# Interface mutations in a nanobody designed against a Weissella head-tail adaptor protein

The target was a head-tail adaptor protein from Weissella, possibly a single domain of it. The site comprised a helix, neighbouring strands and loops, and the N-terminus.

Target sequence: MRYNQRAKIVTRTYDVVDPDNDYEESISDWLPARITGVSIAMSMQIFGKANSTASAVHFKGNIYGIEGVIVDGIKRKPQAIFRARKNTIVIVSEA

Starting nanobody (VHH): QVQLQESGGGLVQAGESLRLSCAASGGSGYLVNMGWFRQAPGKEREFVASINLLEDTTYAMDFVKGRFTISRDNSKNTLYLQMNSLKPEDTAVYYCAASNEVEPTTSPGEYDYWGQGTQVTVSS

Modelled complex:
């Protein structure tokens, strides 16, 4: 597989005293990424319908705490996150 | 945890067909890669075919291309292996395996979840 594209990850940092409302976002540097479509079957599982605007953003490594992904300057909210030992996949769609 | 249960094995004659099923249960509702391995007596576990459920792409070894087809049920976490034109050399225990790793692999060590296996015996 080739990670020829780039994306950024937005993570949330919580205040240890009040993590529900006192947090900051942290934006990563550019990360290698692979951006693909999402199968119809997977779209049905995630969205309850086919979603042609859905994309899978693949990152190397097991990444925690993802609150957003920035692709082409646009922050997208994760609709599902698949984490494994070697890869993390964030499913996003157009708003 | 994800649990995998194979079914559909049995005794058939050469040239016949079988369809193996693998039902996945437990764990999260999403698996990224599922595949089939087989193990004949005295041999190492051998990769047969896999499907990437996110992209709906398949990969199979040359020795089964054109004879075996991997597929899934869109409404269930169920994987199938349709085995046509069976040969005595296909006799083995067939195992279903799954991983959330995206990159395709033929290595058993890259699969995190395994079924108990189902016996396929092909007589001449």
């Amino acid at each position: 597989m080739r990670y020829n594209q780039r994306a950024k990850i937005v993570t949330r940092t919580y205040d240890v005293v009040d993590p529900d409302n006192d947090y900051e976002e942290s934006i990563s540097d550019w990360l290698p990424a692979r951006i693909t479509g999402v199968s119809i079957a997977m779209s049905m599982q995630i969205f309850g319908k086919a979603n042609s605007t859905a994309s899978a953003v693949h990152f190397k490594g097991n990444i925690y705490g993802i609150e957003g992904v920035i692709v082409d300057g646009i922050k997208r909210k994760p609709q599902a996150i698949f984490r494994a030992r070697k890869n993390t996949i964030v499913i996003v769609s157009e708003a | 945890q994800v649990q995998l249960q194979e079914s559909g094995g049995g005794l058939v004659q050469a040239g016949e067909s079988l369809r193996l099923s693998c039902a996945a249960s437990g764990g999260s509702g999403y698996l990224v890669n599922m595949g089939w391995f087989r193990q004949a007596p005295g041999k190492e576990r051998e990769f047969v075919a896999s499907i990437n459920l996110l992209e709906d792409t398949t990969y199979a070894m040359d020795f089964v291309k054109g004879r075996f087809t991997i597929s899934r049920d869109n409404s269930k976490n169920t994987l199938y292996l349709q085995m046509n034109s069976l040969k005595p050399e296909d006799t083995a225990v067939y195992y279903c395996a799954a991983s959330n790793e995206v990159e395709p692999t033929t290595s058993p060590g890259e699969y995190d979840y395994w079924g108990q296996g189902t016996q396929v015996t092909v007589s001449s």

All structures and binding effects described here were model predictions, not experimental findings. Numbering ran sequentially along each chain rather than by an antibody scheme. Every mutation was made in the nanobody, and each variant was compared with the template, the best design up to that point.

## 1. Positions 29, 56 and 100

This variant carried leucine in place of Gly29, leucine in place of Asp56 and tryptophan in place of Asn100. The original residues had only grazed the target, at Gln45, Ser39 and Arg83/Ala84, respectively. Predicted affinity fell sharply. No reliable binding mode emerged, and the added bulk could not be blamed at any one position.

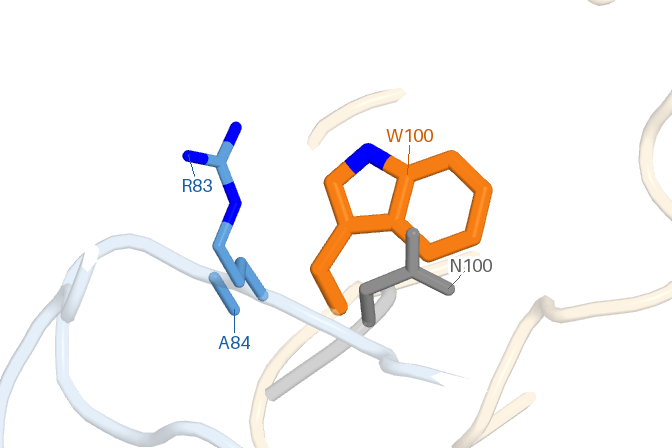
Tryptophan in place of Asn100, overlaid on the template's pose near target Arg83 and Ala84, with the old side chain gray, the new orange and target residues blue. The close-ups each come from a single predicted structure, whose polar contacts are dashed; only those that persist from model to model count as bonds in the text.

## 2. Positions 29 and 31

Alanine in place of Gly29 was combined with isoleucine in place of Leu31, at CDR1 positions that brushed target Gln45 and Met42. Relative to the template, modelled affinity was lowered. The complex was uncertain, and such marginal contacts offered no explanation.

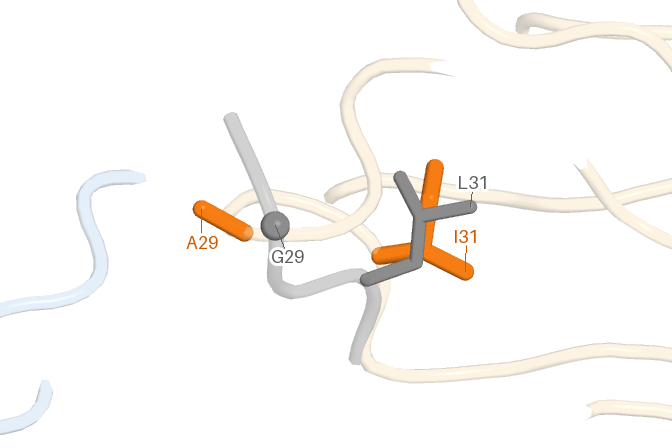
Alanine in place of Gly29 and isoleucine in place of Leu31, with no target residue close enough to draw.

## 3. Position 55

Arginine in place of Glu55 altered a CDR2 residue that formed a salt bridge with target Arg34. By the model's reckoning, the variant was a weaker binder. It could not be placed reliably, perhaps because the two arginines repelled each other.

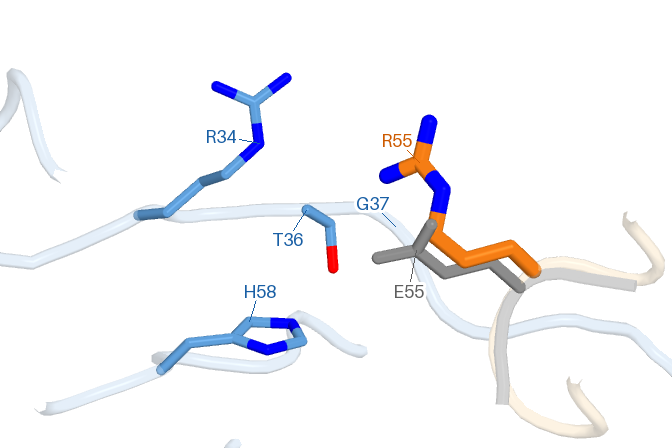
Arginine in place of Glu55, near target Arg34, Thr36, Gly37 and His58.

## 4. Positions 30 and 104

The binder received isoleucine in place of Tyr30, which lay against target Gln45, Ile46 and Phe82, and valine in place of Pro104, which had no lasting contact. Predicted engagement was impaired, and the orientation was unresolved. Either β-branching in CDR1 or loss of the CDR3 proline might have been responsible.

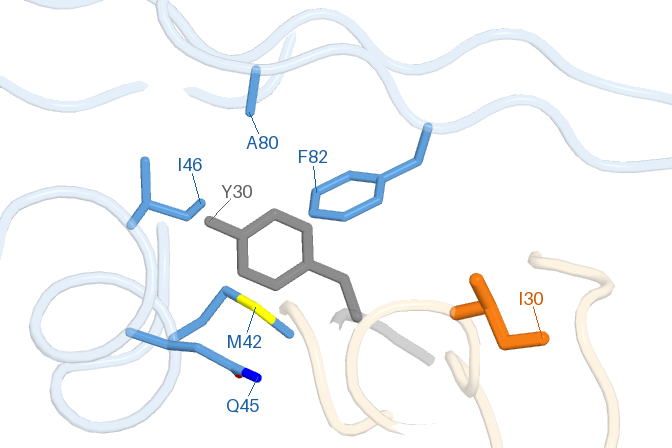
Isoleucine in place of Tyr30, near target Gln45, Ile46 and Phe82.

## 5. Positions 29, 30 and 102

The mutations were tyrosine in place of Gly29, asparagine in place of Tyr30 and asparagine in place of Val102. Gly29 had skimmed target Gln45, and Tyr30 had covered Gln45, Ile46 and Phe82. Val102 had met Met1, His58, Asn87 and Ile89, its backbone hydrogen-bonding to Asn87. Predicted affinity rose, and the variant became the template.

Tyr29 made no persistent contact, Asn30 retained only target Phe82, and Asn102 kept Met1, Ile89 and the backbone bond. These reduced contacts did not explain the gain.

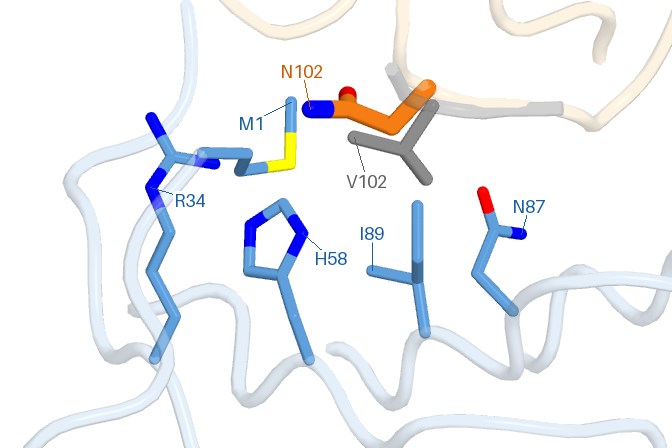
Asparagine in place of Val102, near target Met1, His58, Asn87 and Ile89.

## 6. Positions 100, 101 and 110

CDR3 received leucine in place of Asn100, proline in place of Glu101 and aspartate in place of Glu110. Asn100 had contacted target Phe82 and bonded through its backbone to Asn87. Glu101 had hydrogen-bonded to the backbone of target Arg85 and Lys86, whose side chains formed salt bridges with Glu110. Modelled affinity was greatly lowered, with no dependable complex. Proline could not reproduce glutamate's hydrogen bonds, although its effect was not isolated.

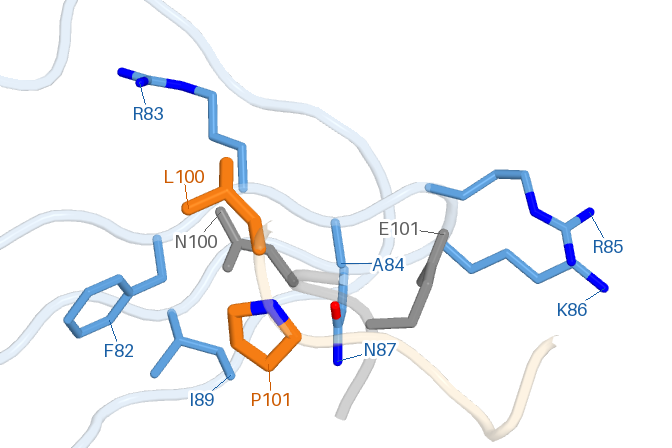
Proline in place of Glu101 and leucine in place of Asn100, beside the target segment from Phe82 to Asn87.

## 7. Position 30

Methionine in place of Asn30 changed a residue resting on target Phe82. The model judged this variant a stronger binder, and it became the template. Met30 also reached target Gln45 and Ile46, suggesting that a flexible, nonpolar side chain suited this largely hydrophobic patch.

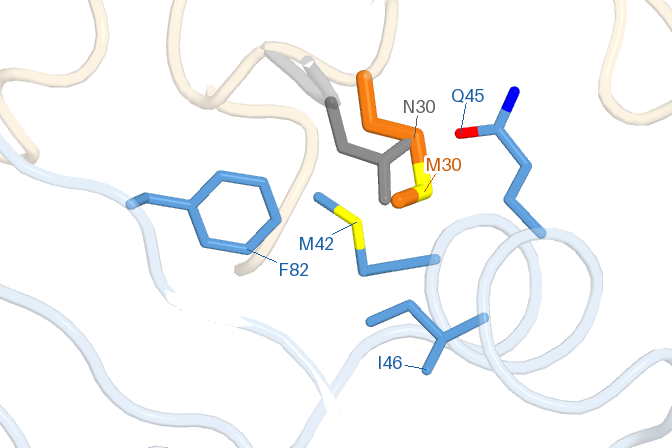
Methionine in place of Asn30, near target Gln45, Ile46 and Phe82.

## 8. Positions 31 and 102

The binder took on phenylalanine in place of Leu31, which grazed target Met42, and tyrosine in place of Asn102, which in this template contacted Met1, His58 and Ile89 and bonded to Asn87. Predicted engagement was greatly enhanced, and both mutations were carried forward.

Phe31 only brushed target Met42 and Phe82. Tyr102 kept the same partners, possibly covering them more fully with its ring, but the two contributions were not separated. The gain came despite loss of the Glu55 salt bridge to target Arg34 and the Gly109 backbone bond to target Arg85.

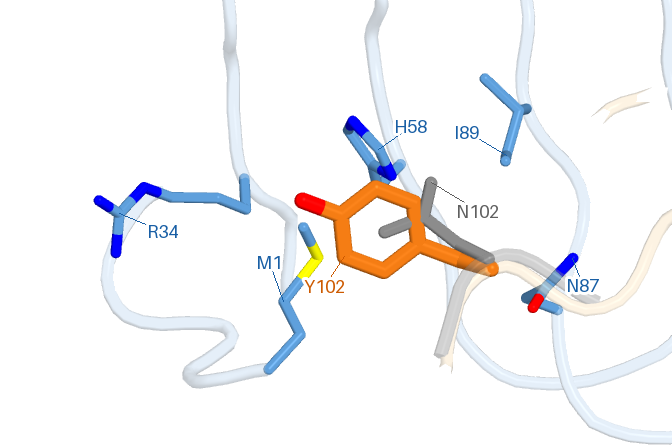
Tyrosine in place of Asn102, near target Met1, His58, Asn87 and Ile89.

## 9. Position 32

With leucine in place of Val32, which sat against target Phe82 and Ile89, predicted affinity fell. Leu32 kept both partners, and the binder's Leu54 gained a backbone bond to target Ser39. The contacts therefore left the loss unexplained, though the larger side chain may have fitted less well.

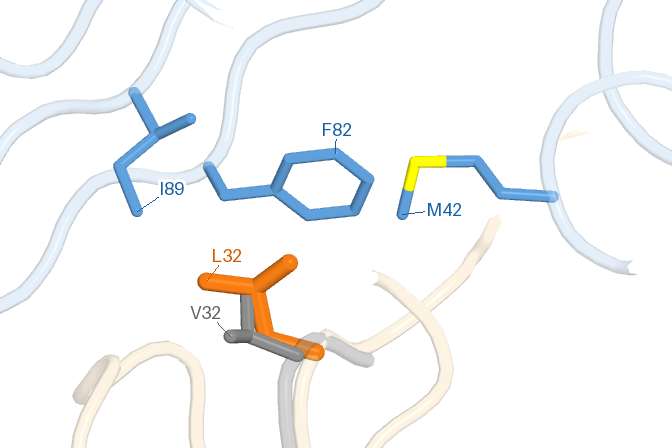
Leucine in place of Val32, near target Met42, Phe82 and Ile89.

## 10. Position 100

The next mutation was aspartate in place of Asn100, the residue contacting target Phe82 and Asn87. Modelled affinity was markedly lowered, and no credible arrangement was found. Because the two side chains were similar in size, the likely cause was a poorly accommodated charge or loss of the amide's hydrogen-bond donor.

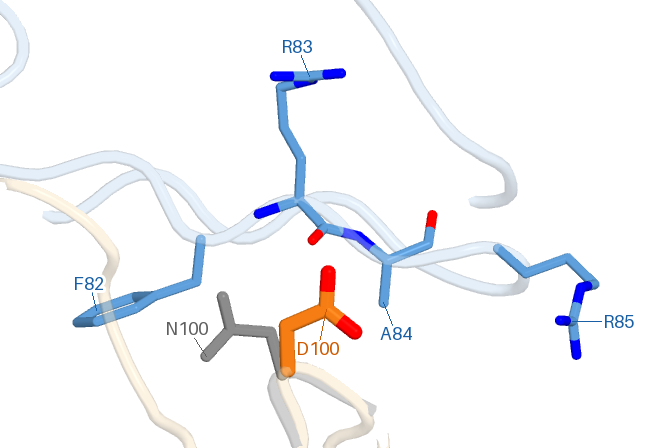
Aspartate in place of Asn100, overlaid on the template's pose near target Phe82, Arg83, Ala84 and Arg85.

## 11. Position 31

Glycine in place of Phe31 removed a ring that skimmed target Met42 and Phe82. By the model's reckoning, the variant bound about as well as the template, which was retained. Tyr29 now met target Gln45, Ile46 and Ala80, while Met30 lost Ile46 and Phe82, and Glu110 lost Lys86. The ring appeared dispensable, pointing to Tyr102 as the main contributor in variant 8, although CDR1 rearrangement may have compensated.

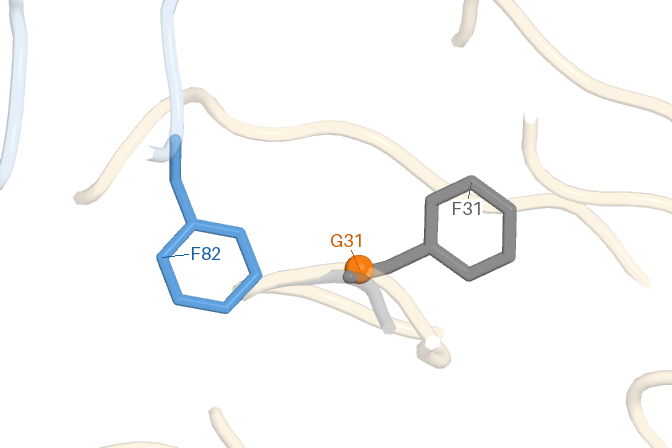
Glycine in place of Phe31, near target Phe82.

## 12. Positions 53, 55 and 56

CDR2 took on methionine in place of Leu53, glutamine in place of Glu55 and serine in place of Asp56. The Leu53 backbone had bonded to target Ser39, which the other two merely grazed. Predicted engagement was essentially preserved, and the template stood. Met53 kept the backbone bond, and Gln55 hydrogen-bonded to target Thr36 and Gly37. These and further polar contacts elsewhere brought no net benefit, perhaps because water competed for them.

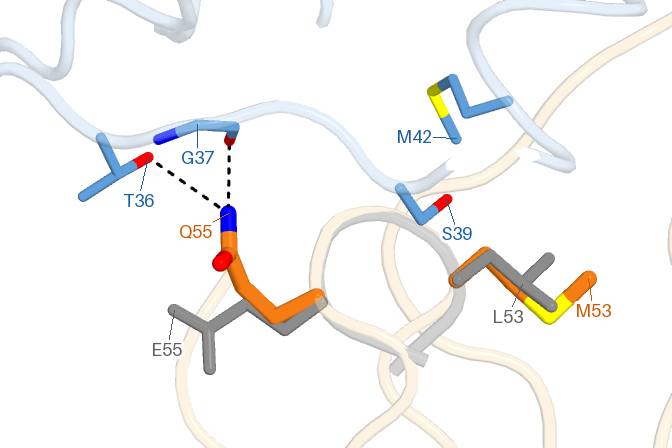
Glutamine in place of Glu55 and methionine in place of Leu53, near target Thr36, Gly37, Ser39 and Met42.

## 13. Position 103

With tyrosine in place of Glu103, which hydrogen-bonded to the backbone of target Met1, predicted affinity held steady. Tyr103 leaned against Met1 instead, apparently an even exchange, and was not adopted.

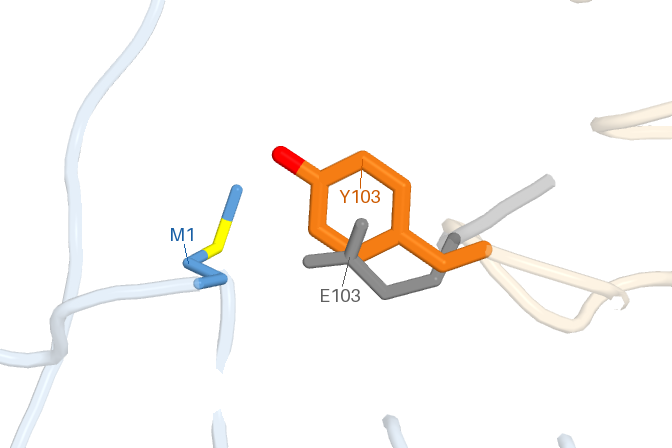
Tyrosine in place of Glu103, beside target Met1.

## 14. Positions 32, 53 and 102

This variant combined leucine in place of Val32, histidine in place of Leu53 and methionine in place of Tyr102. The old residues had engaged target Phe82/Ile89, Ser39 and Met1/His58/Asn87/Ile89, respectively. Modelled affinity was lowered substantially, and the binding mode was uncertain. Leu32 had been unfavourable alone, and losing the Tyr102 ring or introducing His53 may have compounded this.

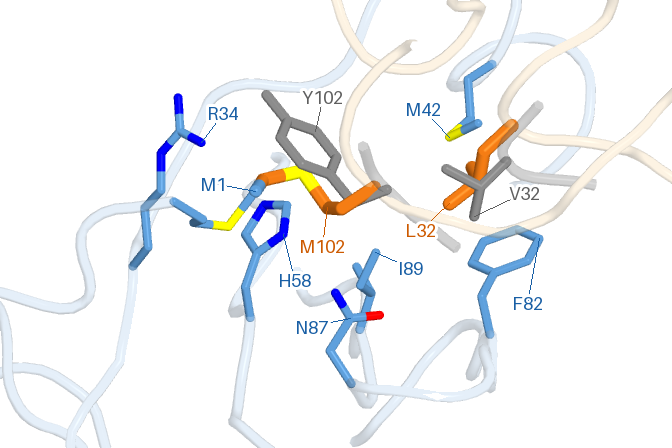
Methionine in place of Tyr102 and leucine in place of Val32, near target Met1, His58, Phe82 and Ile89.

## 15. Position 30

Leucine in place of Met30 altered the residue spanning target Gln45, Ile46 and Phe82. The model rated the variant about equal to the template, so methionine stayed. Leu30 kept all three partners, and framework Asn74 gained a backbone bond to target Gln45. Either aliphatic side chain seemed to serve.

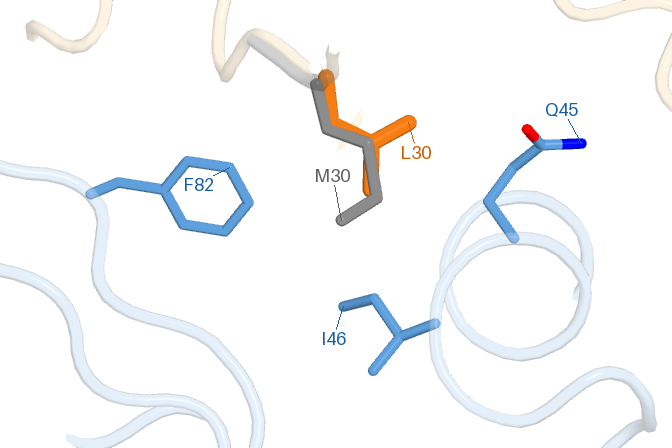
Leucine in place of Met30, near target Gln45, Ile46 and Phe82.

## 16. Position 100

When the binder took on tyrosine in place of Asn100, next to target Phe82 and Asn87, predicted engagement was impaired. Tyr100 retained both the Phe82 contact and the backbone bond to Asn87, so the contacts gave no explanation. Together with the aspartate result, this suggested a preference for a small, neutral side chain.

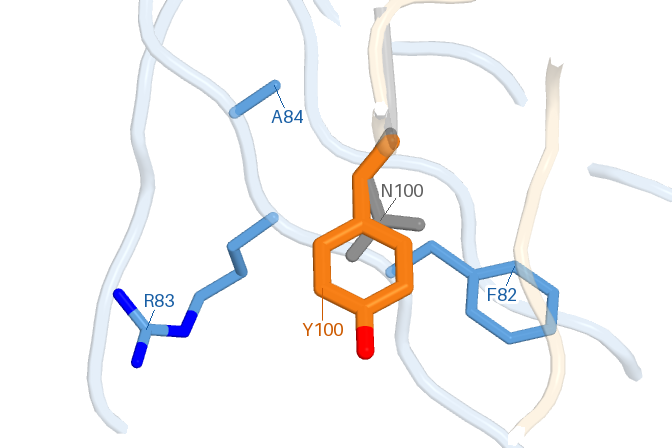
Tyrosine in place of Asn100, near target Phe82, Arg83 and Ala84.

## 17. Position 110

With proline in place of Glu110, which formed salt bridges with target Arg85 and Lys86, predicted affinity held roughly steady, and the template was kept. Pro110 made no lasting contact, implying that those bridges contributed little.

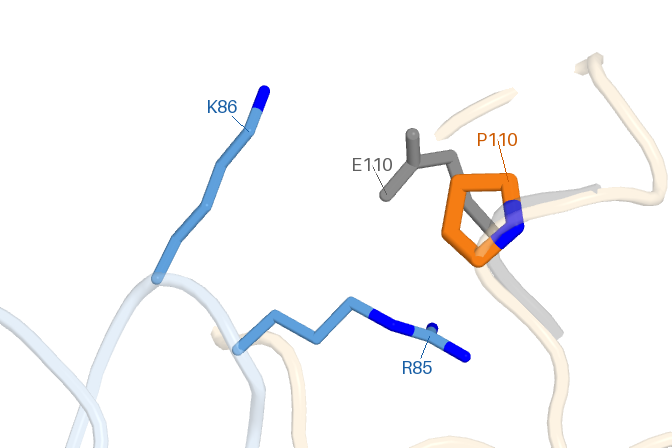
Proline in place of Glu110, near target Arg85 and Lys86.

## 18. Positions 31 and 54

Tryptophan in place of Phe31 was paired with threonine in place of Leu54. Phe31 had brushed target Met42 and Phe82, while Leu54 had nestled among Val38, Met42, Ala56 and Ile89 and bonded backbone to backbone with Ser39. Modelled affinity was lowered. Trp31 grazed only Met42, and Thr54 kept only Met42 and the Ser39 bond. Lost hydrophobic packing at position 54 was a plausible cause, though it was not tested alone.

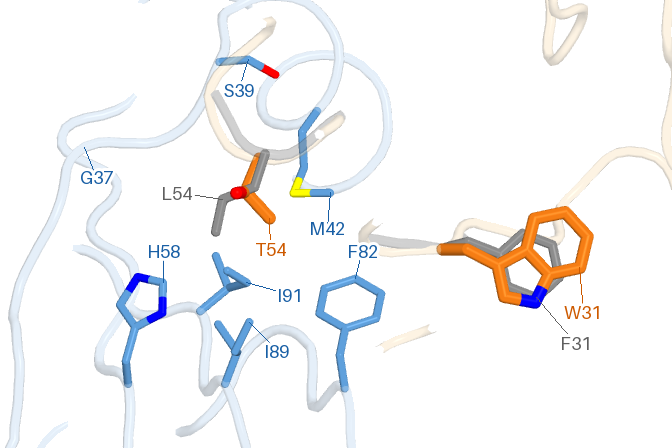
Threonine in place of Leu54 and tryptophan in place of Phe31, near target Ser39, Met42, Phe82 and Ile89.

## Final design and preferences of the target

Variant 8 was the best design overall, with a confidently modelled interface and much stronger predicted binding than the starting nanobody. It differed from the start at Tyr29, Met30, Phe31 and Tyr102.

Final sequence: QVQLQESGGGLVQAGESLRLSCAASGGSYMFVNMGWFRQAPGKEREFVASINLLEDTTYAMDFVKGRFTISRDNSKNTLYLQMNSLKPEDTAVYYCAASNEYEPTTSPGEYDYWGQGTQVTVSS

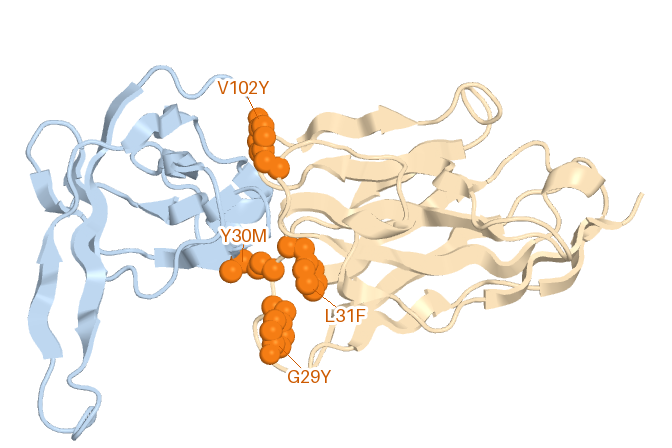
The final complex, with the target pale blue, the binder pale orange and side chains differing from the start as orange spheres.

The predictions favoured nonpolar coverage of the target: methionine or leucine at binder position 30 against Gln45, Ile46 and Phe82; valine at 32 against Phe82 and Ile89; and probably leucine at 54 against Val38, Met42, Ala56 and Ile89. In CDR3, they favoured asparagine at 100 and, most likely, tyrosine at 102 against target Met1, His58 and Ile89. Backbone bonds to target Ser39 and Asn87 accompanied this packing, as did the bonds from Glu101 to the target's Arg85–Lys86 backbone.

Binder positions 31, 103 and 110 tolerated the single substitutions tried, and the salt bridges from 55 and 110 appeared dispensable. The predictions argued against leucine at 32, arginine at 55, and aspartate or tyrosine at 100, and more tentatively against a small polar residue at 54 or proline at 101.